Designing a nanobody against Heterodera glycines prolyl endopeptidase

Target, prolyl endopeptidase from Heterodera glycines: MFCLLRLAIFGASNGGLLTAVCSQQRPDLFGAVITQLGLLDMLRFNKLGIGSDWVSEYGDPDNATDFSYIYKYSPLQQLSVTPGKQWPATLLLSADHDDLVDVSHTLKYTAQLYHLLRTNAESWQRNPVVAKILVDQGHAFTGTPTEKKIKEKVDIYTFIARALGLKWTE

Starting nanobody, numbered sequentially rather than by an antibody scheme: QVQLQESGGGLVQAGGSLRLSCAASAAGLSIFLMGWYRQAPGKERAAAAAAFDDGRPAAADSVKGRFTISRDNAKNTVYLQMNSLKPEDTAVYYCAAILDENILFLYWGQGTQVTVSS

Structure prediction before any mutation:
């Protein structure tokens, strides 16, 4: 039985980092998690896209002192599943030409999460985990054509409707 | 802060109709989703129908074809037209809303009782 949606969390870019960290720390609180263009590999963010520009903000993963702080909240490296605990319904959205937040953040996170769920959670995990990579798209917040913004919003609508157990009626 | 005001519940005989309405006050915020959940005695609250901010309607299989949701964005109001009512539709119906903000919380109304007698 799909659980009643109590909390939903949606964030993009740095907000995507927040949604991933929160869903990992408290998977019991969230019925749906939408991570858009998320910063998810914080140990290598400085080497991806324009990530080197954010070292003053997040610290330098190549510095030993900063590494120890960053490691504790890097979603990719902190991923684990607890036997019997549902991973929340999760939608991961990214774009293959995002030169601000590289698509590899989402690709690596999705691959690791699928691996953990397949190997550890097949008997109890029922909530969907879905990733969608938009083709020929950059960072969604700059210059995105209206048609593509509509398609992205429809993907979010469809995910929410499914999480609620609803189907389109038109 | 969001406030949701439901109306239109009551007692109706099987095969009858009711129309629920819910007005939302959201102080300048857009409402991403408005809809209706229902909770029968001893059961979990579940979504019955919802309309997104573009007006696109969705419904649970158990009410599809019988319930029609519609939304008036100018009034921040959602309506649930319930036709061909059955005793199993007896429940407390809760208006629900998700605001269009950075974190999407589901907000609830107080609920309105719908009772379908045979």
């Amino acid at each position: 039985m799909f659980c009643l949606l109590r909390l939903a969390i949606f964030g993009a870019s740095n907000g995507g980092l927040l949604t991933a960290v929160c869903s990992q720390q408290r998977p019991d609180l969230f019925g749906a998690v939408i991570t858009q263009l998320g910063l998810l590999d914080m140990l290598r963010f400085n080497k991806l896209g324009i990530g080197s520009d954010w070292v003053s903000e997040y610290g330098d993963p190549d510095n030993a002192t900063d590494f120890s702080y960053i490691y504790k909240y890097s979603p990719l490296q902190q991923l684990s599943v607890t036997p019997g605990k549902q991973w929340p319904a999760t939608l991961l959205l990214s774009a293959d030409h995002d030169d601000l937040v590289d698509v590899s953040h989402t690709l690596k996170y999705t691959a690791q999460l699928y691996h953990l769920l397949r190997t550890n959670a097949e008997s109890w995990q029922r909530n969907p985990v879905v990733a969608k990579i938009l083709v020929d798209q950059g960072h969604a917040f700059t210059g995105t054509p209206t048609e593509k913004k509509i398609k992205e919003k429809v993907d979010i609508y469809t995910f929410i409707a499914r999480a609620l157990g609803l189907k389109w009626t038109e | 802060q969001v406030q949701l005001q439901e109306s239109g519940g009551g007692l109706v005989q099987a095969g009858g109709s009711l129309r629920l309405s819910c007005a939302a006050s959201a102080a300048g915020l857009s409402i991403f989703l408005m809809g209706w959940y229902r909770q029968a005695p001893g059961k979990e609250r579940a979504a019955a129908a919802a309309a997104f901010d573009d007006g696109r309607p969705a419904a649970a299989d158990s009410v599809k074809g019988r319930f029609t949701i519609s939304r008036d964005n100018a009034k921040n109001t959602v309506y649930l037209q319930m036709n061909s009512l059955k005793p199993e539709d007896t429940a407390v119906y809760y208006c629900a809303a998700i605001l269009d903000e950075n974190i999407l919380f589901l907000y609830w109304g107080q609920g309105t009782q719908v009772t379908v007698s045979s």

All structures and binding outcomes here are computed predictions, not measurements.

Round 1. The replacements p.Phe32Leu/p.Glu101Ser score about level with the starting design, which remains the template, the best design so far. In CDR1, Phe32 rests against the target's Tyr157 and Ile160, while leucine keeps only Tyr157. In CDR3, Glu101 has no stable contact and serine just grazes target Phe10. A smaller hydrophobic residue seems tolerable at 32.

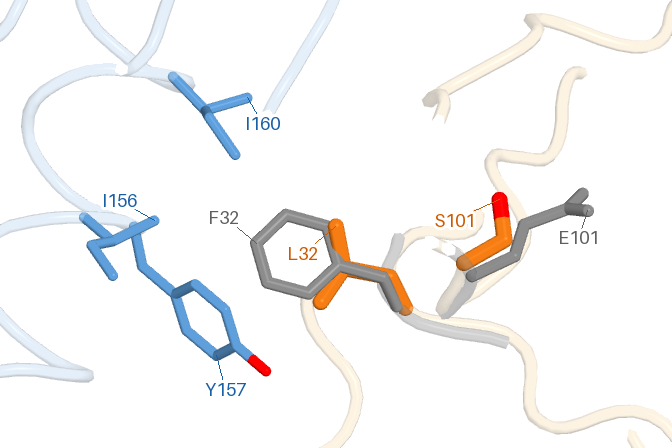
Close-up of p.Phe32Leu/p.Glu101Ser, with old side chains gray, new ones orange and target Ile156, Tyr157 and Ile160 blue. Here and below, any dashes link polar atoms that lie close in one sampled model; the description keeps to bonds found in a majority of the models.

Round 2. With p.Asp53Ser/p.Asn102Asp, predicted binding is weaker, and the variant cannot be placed reliably. Asp53 in CDR2 forms a salt bridge with target Lys153 and a hydrogen bond to Tyr157, whereas Asn102 in CDR3 only brushes target Phe10 and Gly11. Serine cannot form that salt bridge, a plausible cause, though the new charge at 102 may contribute.

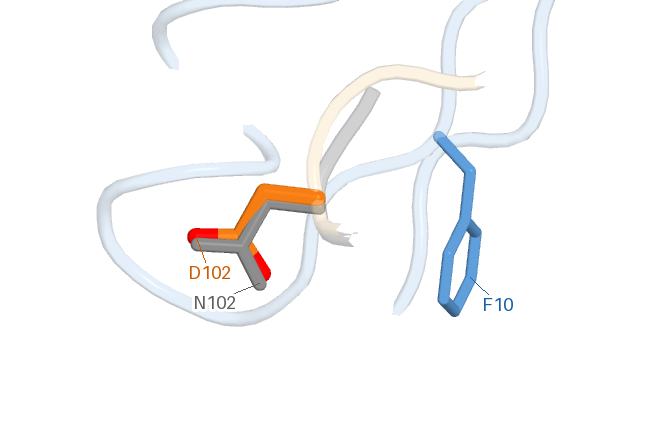
The p.Asn102Asp replacement near target Phe10, with the variant laid onto the template's pose.

Round 3. The pair p.Pro57Thr/p.Tyr107Pro scores above the template and takes its place. In CDR2, threonine keeps Pro57's backbone hydrogen bonds to target Thr169, gives up contact with Glu170 and adds a side-chain hydrogen bond to Thr169. Binder Arg56 also gains target Val154 and Tyr157, while minor contacts with Ala161 and Ile9 go. Neither residue at 107 in CDR3 holds a steady contact, so the new hydroxyl is the likelier, though unproven, explanation.

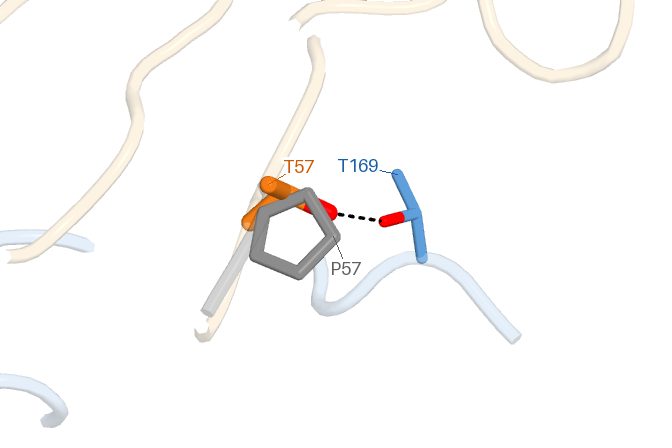
The p.Pro57Thr replacement beside target Thr169, with the old binder laid onto the new pose.

Round 4. Predicted binding is weaker for p.Ile98Val/p.Glu101Ser/p.Asn102Pro, all in CDR3. Ile98 lightly touches target Ala8 and Phe10, and valine retains only Ala8. Position 101 loses a faint contact with target Phe10, and 102 drifts from Ala12 and Gly15. Such marginal contacts explain little; a change in loop shape is possible.

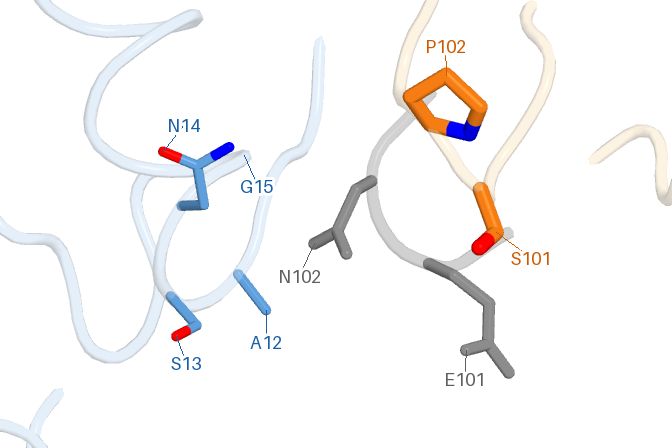
Close-up of p.Asn102Pro/p.Glu101Ser with target Ala12, Ser13, Asn14 and Gly15.

Round 5. The variant p.Phe32Val/p.Phe52Leu scores far below the template and has no dependable binding position. In the template, Phe32 lies against target Lys153, Ile156, Tyr157 and Ile160, and Phe52 in CDR2 against Tyr157, Ile160 and Trp168. Shrinking both rings probably leaves this hydrophobic patch poorly covered.

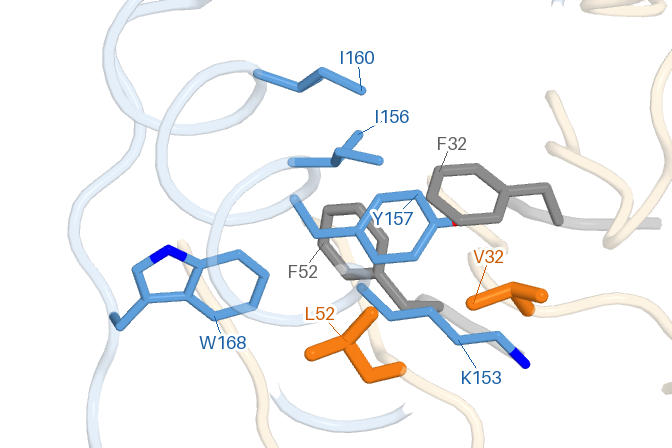
Close-up of p.Phe32Val/p.Phe52Leu with target Lys153, Ile156, Tyr157, Ile160 and Trp168.

Round 6. For p.Leu104Trp/p.Phe105Ile in CDR3, predicted binding is essentially unchanged, so the template stays. Tryptophan trades Leu104's contact with target Ile9 for Leu18. Isoleucine keeps Phe105's contact with target Leu7 and adds Ile9 and Phe30. This greasy surface seems to accept varied hydrophobic shapes, and extra contacts need not bring a gain.

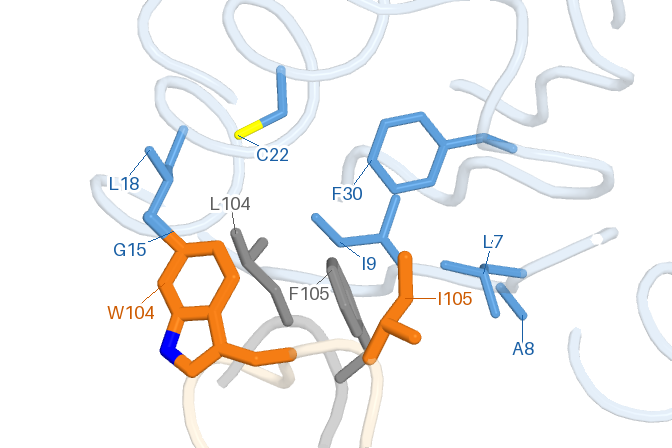
Close-up of p.Leu104Trp/p.Phe105Ile among target residues including Leu7, Ile9, Leu18 and Phe30.

Round 7. Together, p.Thr57Pro/p.Ile103Leu/p.Leu104Phe score below the template. Proline regains target Glu170 but loses the side-chain hydrogen bond to Thr169. In CDR3, Leu103 sits more firmly on target Phe10 than isoleucine did, while Phe104 leaves Ile9 and only skims Phe10. The pose shifts, and binder Arg56 loses target Val154. This fits a useful hydroxyl at 57 without isolating it.

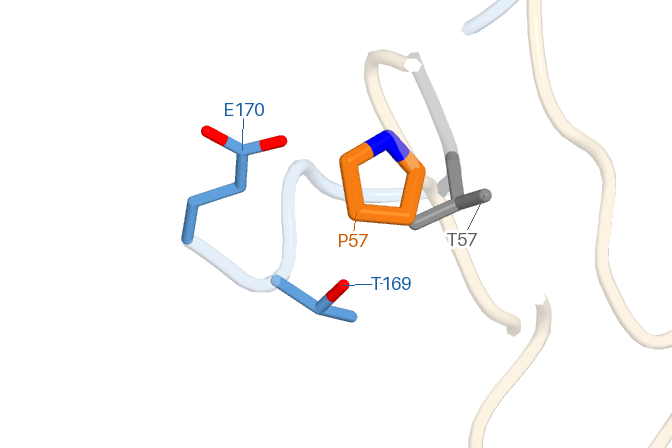
The p.Thr57Pro replacement beside target Thr169 and Glu170.

Round 8. In CDR2, p.Thr57Tyr/p.Ala59Lys makes predicted binding weaker. Tyrosine keeps only the backbone-to-backbone part of threonine's bonding to target Thr169, perhaps because its hydroxyl lies too far out. Lysine preserves Ala59's backbone bond to target Lys167 and reaches Thr169, but binder Lys64 loses its hydrogen bond to the backbone of target Trp168. Long side chains may crowd this stretch.

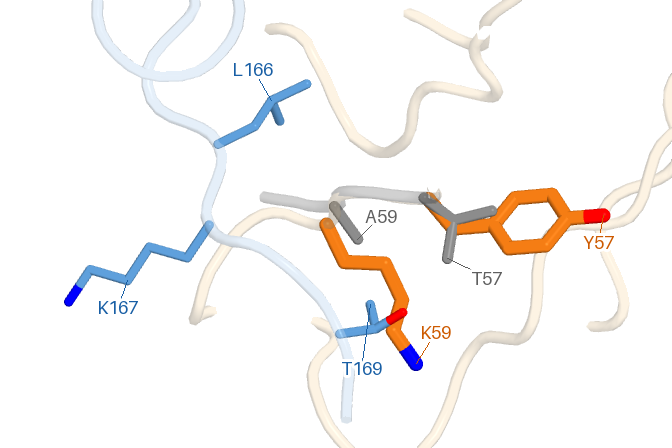
Close-up of p.Thr57Tyr/p.Ala59Lys with target Leu166, Lys167 and Thr169.

Round 9. Predicted binding is much weaker with p.Leu33Gln/p.Phe52Ile/p.Ile98Pro, and no trustworthy pose emerges. Leu33 in CDR1 only grazes target Ile160, and Ile98 is similarly peripheral at Ala8 and Phe10. Losing Phe52's ring from target Tyr157, Ile160 and Trp168 is the main suspect, although glutamine or proline could also disturb the binder's structure.

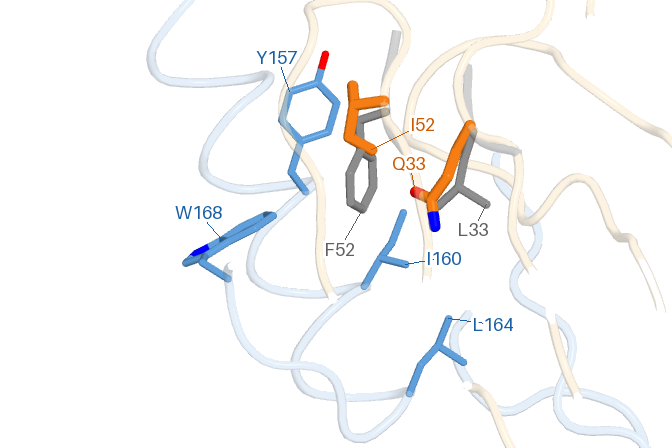
Close-up of p.Phe52Ile/p.Leu33Gln laid onto the template's pose, with target Tyr157, Ile160, Leu164 and Trp168.

Round 10. The set p.Phe32Asp/p.Ala59Glu/p.Ile103Tyr scores below the template. Of Phe32's target partners, aspartate keeps only Tyr157; a short, charged group is probably a poor match for Ile156 and Ile160. Glu59 keeps the backbone bond to target Lys167 and reaches Thr169, and again binder Lys64 loses its bond to Trp168. Position 103 still just brushes target Phe10, while binder Arg56 leaves Val154 and Tyr157.

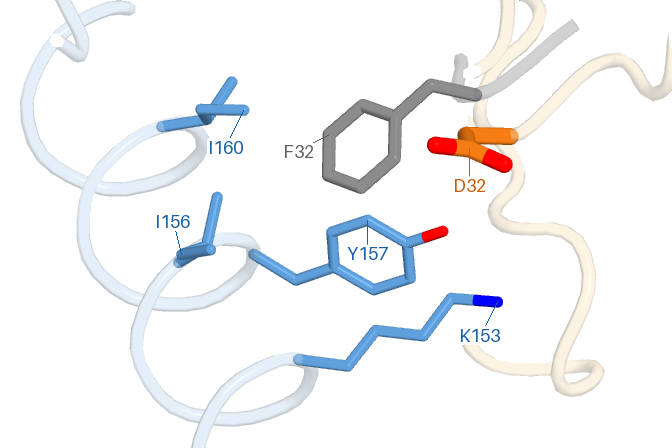
The p.Phe32Asp replacement with target Lys153, Ile156, Tyr157 and Ile160.

Round 11. With p.Ala50Leu/p.Phe52Ile/p.Asp54His, all in CDR2, the design scores far below the template, and its placement is uncertain. In the template, Ala50 lightly meets target Leu166 and Asp54 leans on Tyr157. Larger residues there may crowd the interface, but the lost Phe52 ring is what this result shares with rounds 5 and 9.

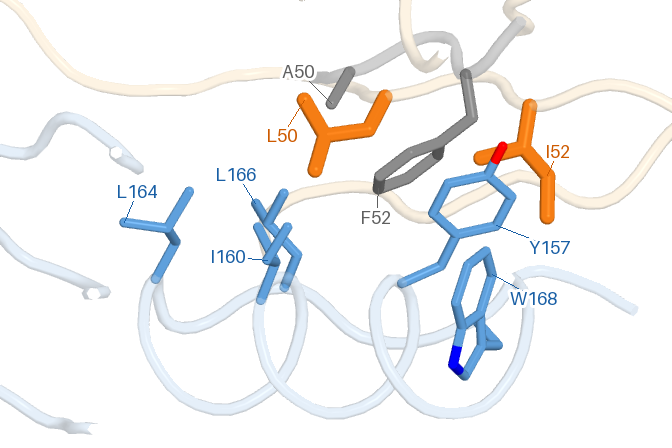
Close-up of p.Phe52Ile/p.Ala50Leu with target Tyr157, Ile160, Leu164, Leu166 and Trp168.

Round 12. The combination p.Leu33Gly/p.Phe52Leu/p.Asn102Arg gives much weaker predicted binding, without a credible pose. Leu33 and Asn102 make only glancing contacts, with target Ile160 and with Ala12 and Gly15 respectively. Phe32 is intact this time, which suggests that it cannot make up for leucine at 52, though glycine and arginine may add their own costs.

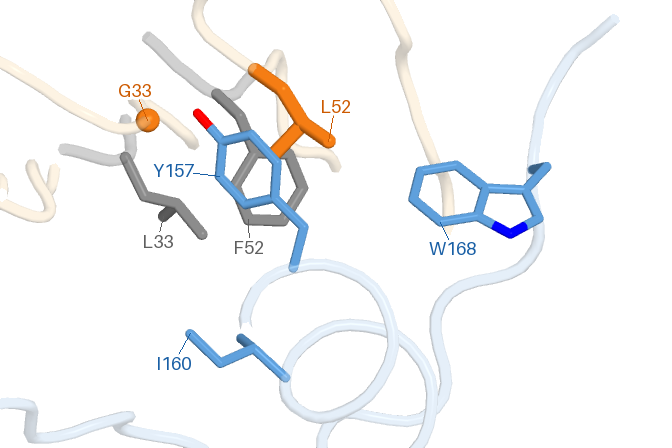
Close-up of p.Phe52Leu/p.Leu33Gly with target Tyr157, Ile160 and Trp168.

Round 13. Predicted binding is stronger with p.Ile98Val/p.Ile103Glu, which becomes the template. Valine settles against target Ala8, which isoleucine only grazed, and framework Tyr37 gains contact with target Arg6. Glu103, like isoleucine, hardly meets target Phe10. Val98 also appeared in round 4 without such close packing, so any benefit seems to depend on its neighbours, and glutamate may share the credit.

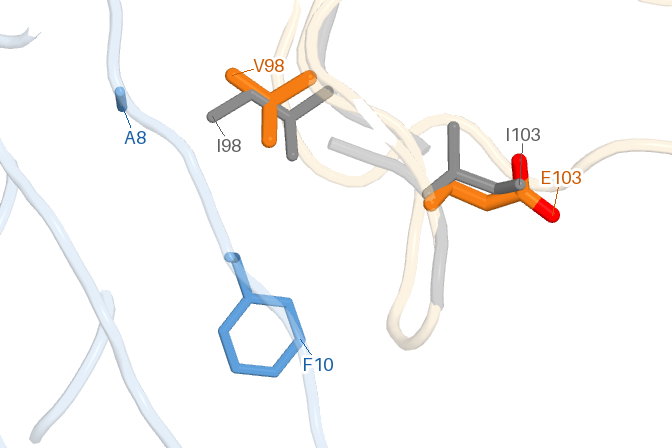
Close-up of p.Ile98Val/p.Ile103Glu with target Ala8 and Phe10.

Round 14. The pair p.Phe52Val/p.Asp53Met scores far below the template, leaving the binding position unresolved. Valine lacks the broad face that Phe52 offers target Tyr157, Ile160 and Trp168. Methionine cannot reproduce Asp53's salt bridge to target Lys153 and is a poor hydrogen-bond partner for Tyr157. Both losses probably matter.

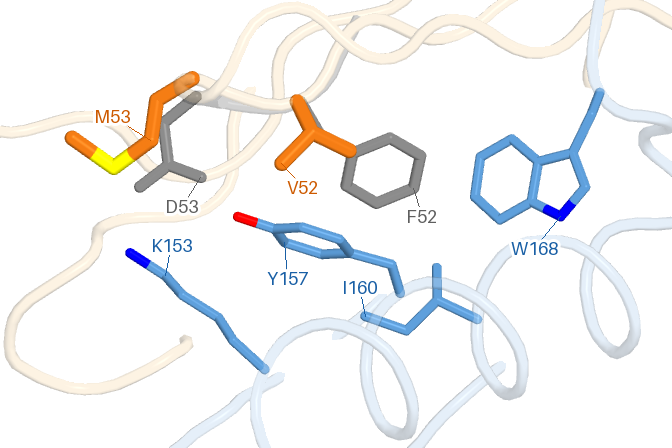
Close-up of p.Phe52Val/p.Asp53Met laid onto the template's pose, with target Lys153, Tyr157, Ile160 and Trp168.

Round 15. In CDR3, p.Leu99Tyr/p.Asn102Pro/p.Phe105Pro scores above the template and is carried forward. Tyr99 adds a light touch of target Arg6 to leucine's at Phe10. Asn102, by now hydrogen-bonded to the backbone of target Gly15, gives way to a proline nestled against Ile9, Gly15 and Leu18. Pro105 abandons phenylalanine's contacts with target Leu7, Ile9 and Phe30. Binder Leu33 and Ala96 gain target Leu7 and Arg45 gains Leu5, while Tyr37 loses Arg6 and Trp108 loses Leu7. Pro102 made no steady contact in round 4, so the gain may reflect reshaping of the whole loop.

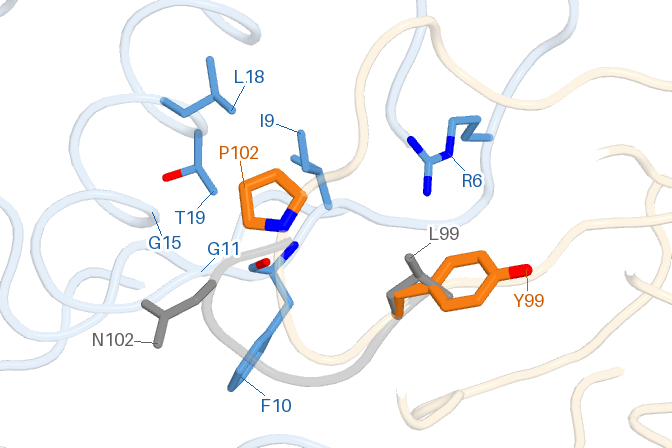
Close-up of p.Asn102Pro/p.Leu99Tyr with target residues including Arg6, Ile9, Phe10, Gly15 and Leu18, the old binder laid onto the new pose.

The best design carries p.Pro57Thr/p.Ile98Val/p.Leu99Tyr/p.Asn102Pro/p.Ile103Glu/p.Phe105Pro/p.Tyr107Pro. It scores far above the start, and its interface is predicted with confidence.

Final nanobody: QVQLQESGGGLVQAGGSLRLSCAASAAGLSIFLMGWYRQAPGKERAAAAAAFDDGRTAAADSVKGRFTISRDNAKNTVYLQMNSLKPEDTAVYYCAAVYDEPELPLPWGQGTQVTVSS

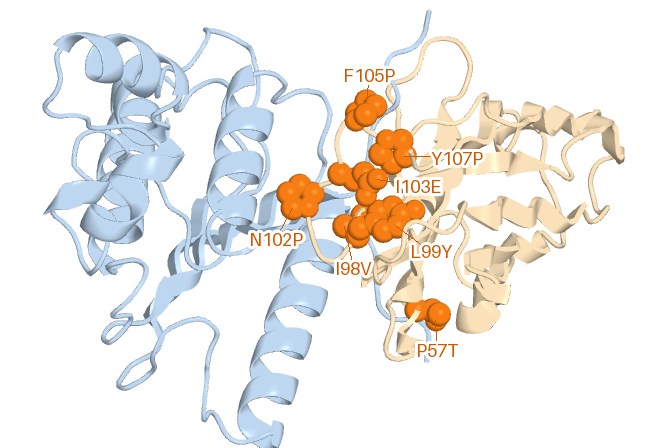
The final complex, target pale blue and binder pale orange, with side chains that differ from the start as orange spheres.

On the target's Lys153 to Ile160 helix and nearby Trp168, the predictions favor phenylalanine at binder position 52, a sizeable hydrophobic residue at 32 and aspartate at 53 facing Lys153. Along target Lys167 to Thr169, they favor backbone hydrogen bonding, with threonine at 57 and alanine at 59, supported by framework Asp61's salt bridge to Lys167 and Lys64's bond to Trp168. Against the target's largely hydrophobic Leu4 to Ile9 stretch and Leu18, they favor nonpolar contacts from the framework and CDR3, including Val98, Pro102 and Leu104, in the right loop context.

The predictions argue most consistently against aliphatic residues at 52, since every such variant scores far lower. They also discourage losing the charge at 53, putting aspartate at 32, removing threonine at 57 and lengthening the side chain at 59. No replacement is tested alone, so each preference remains an inference.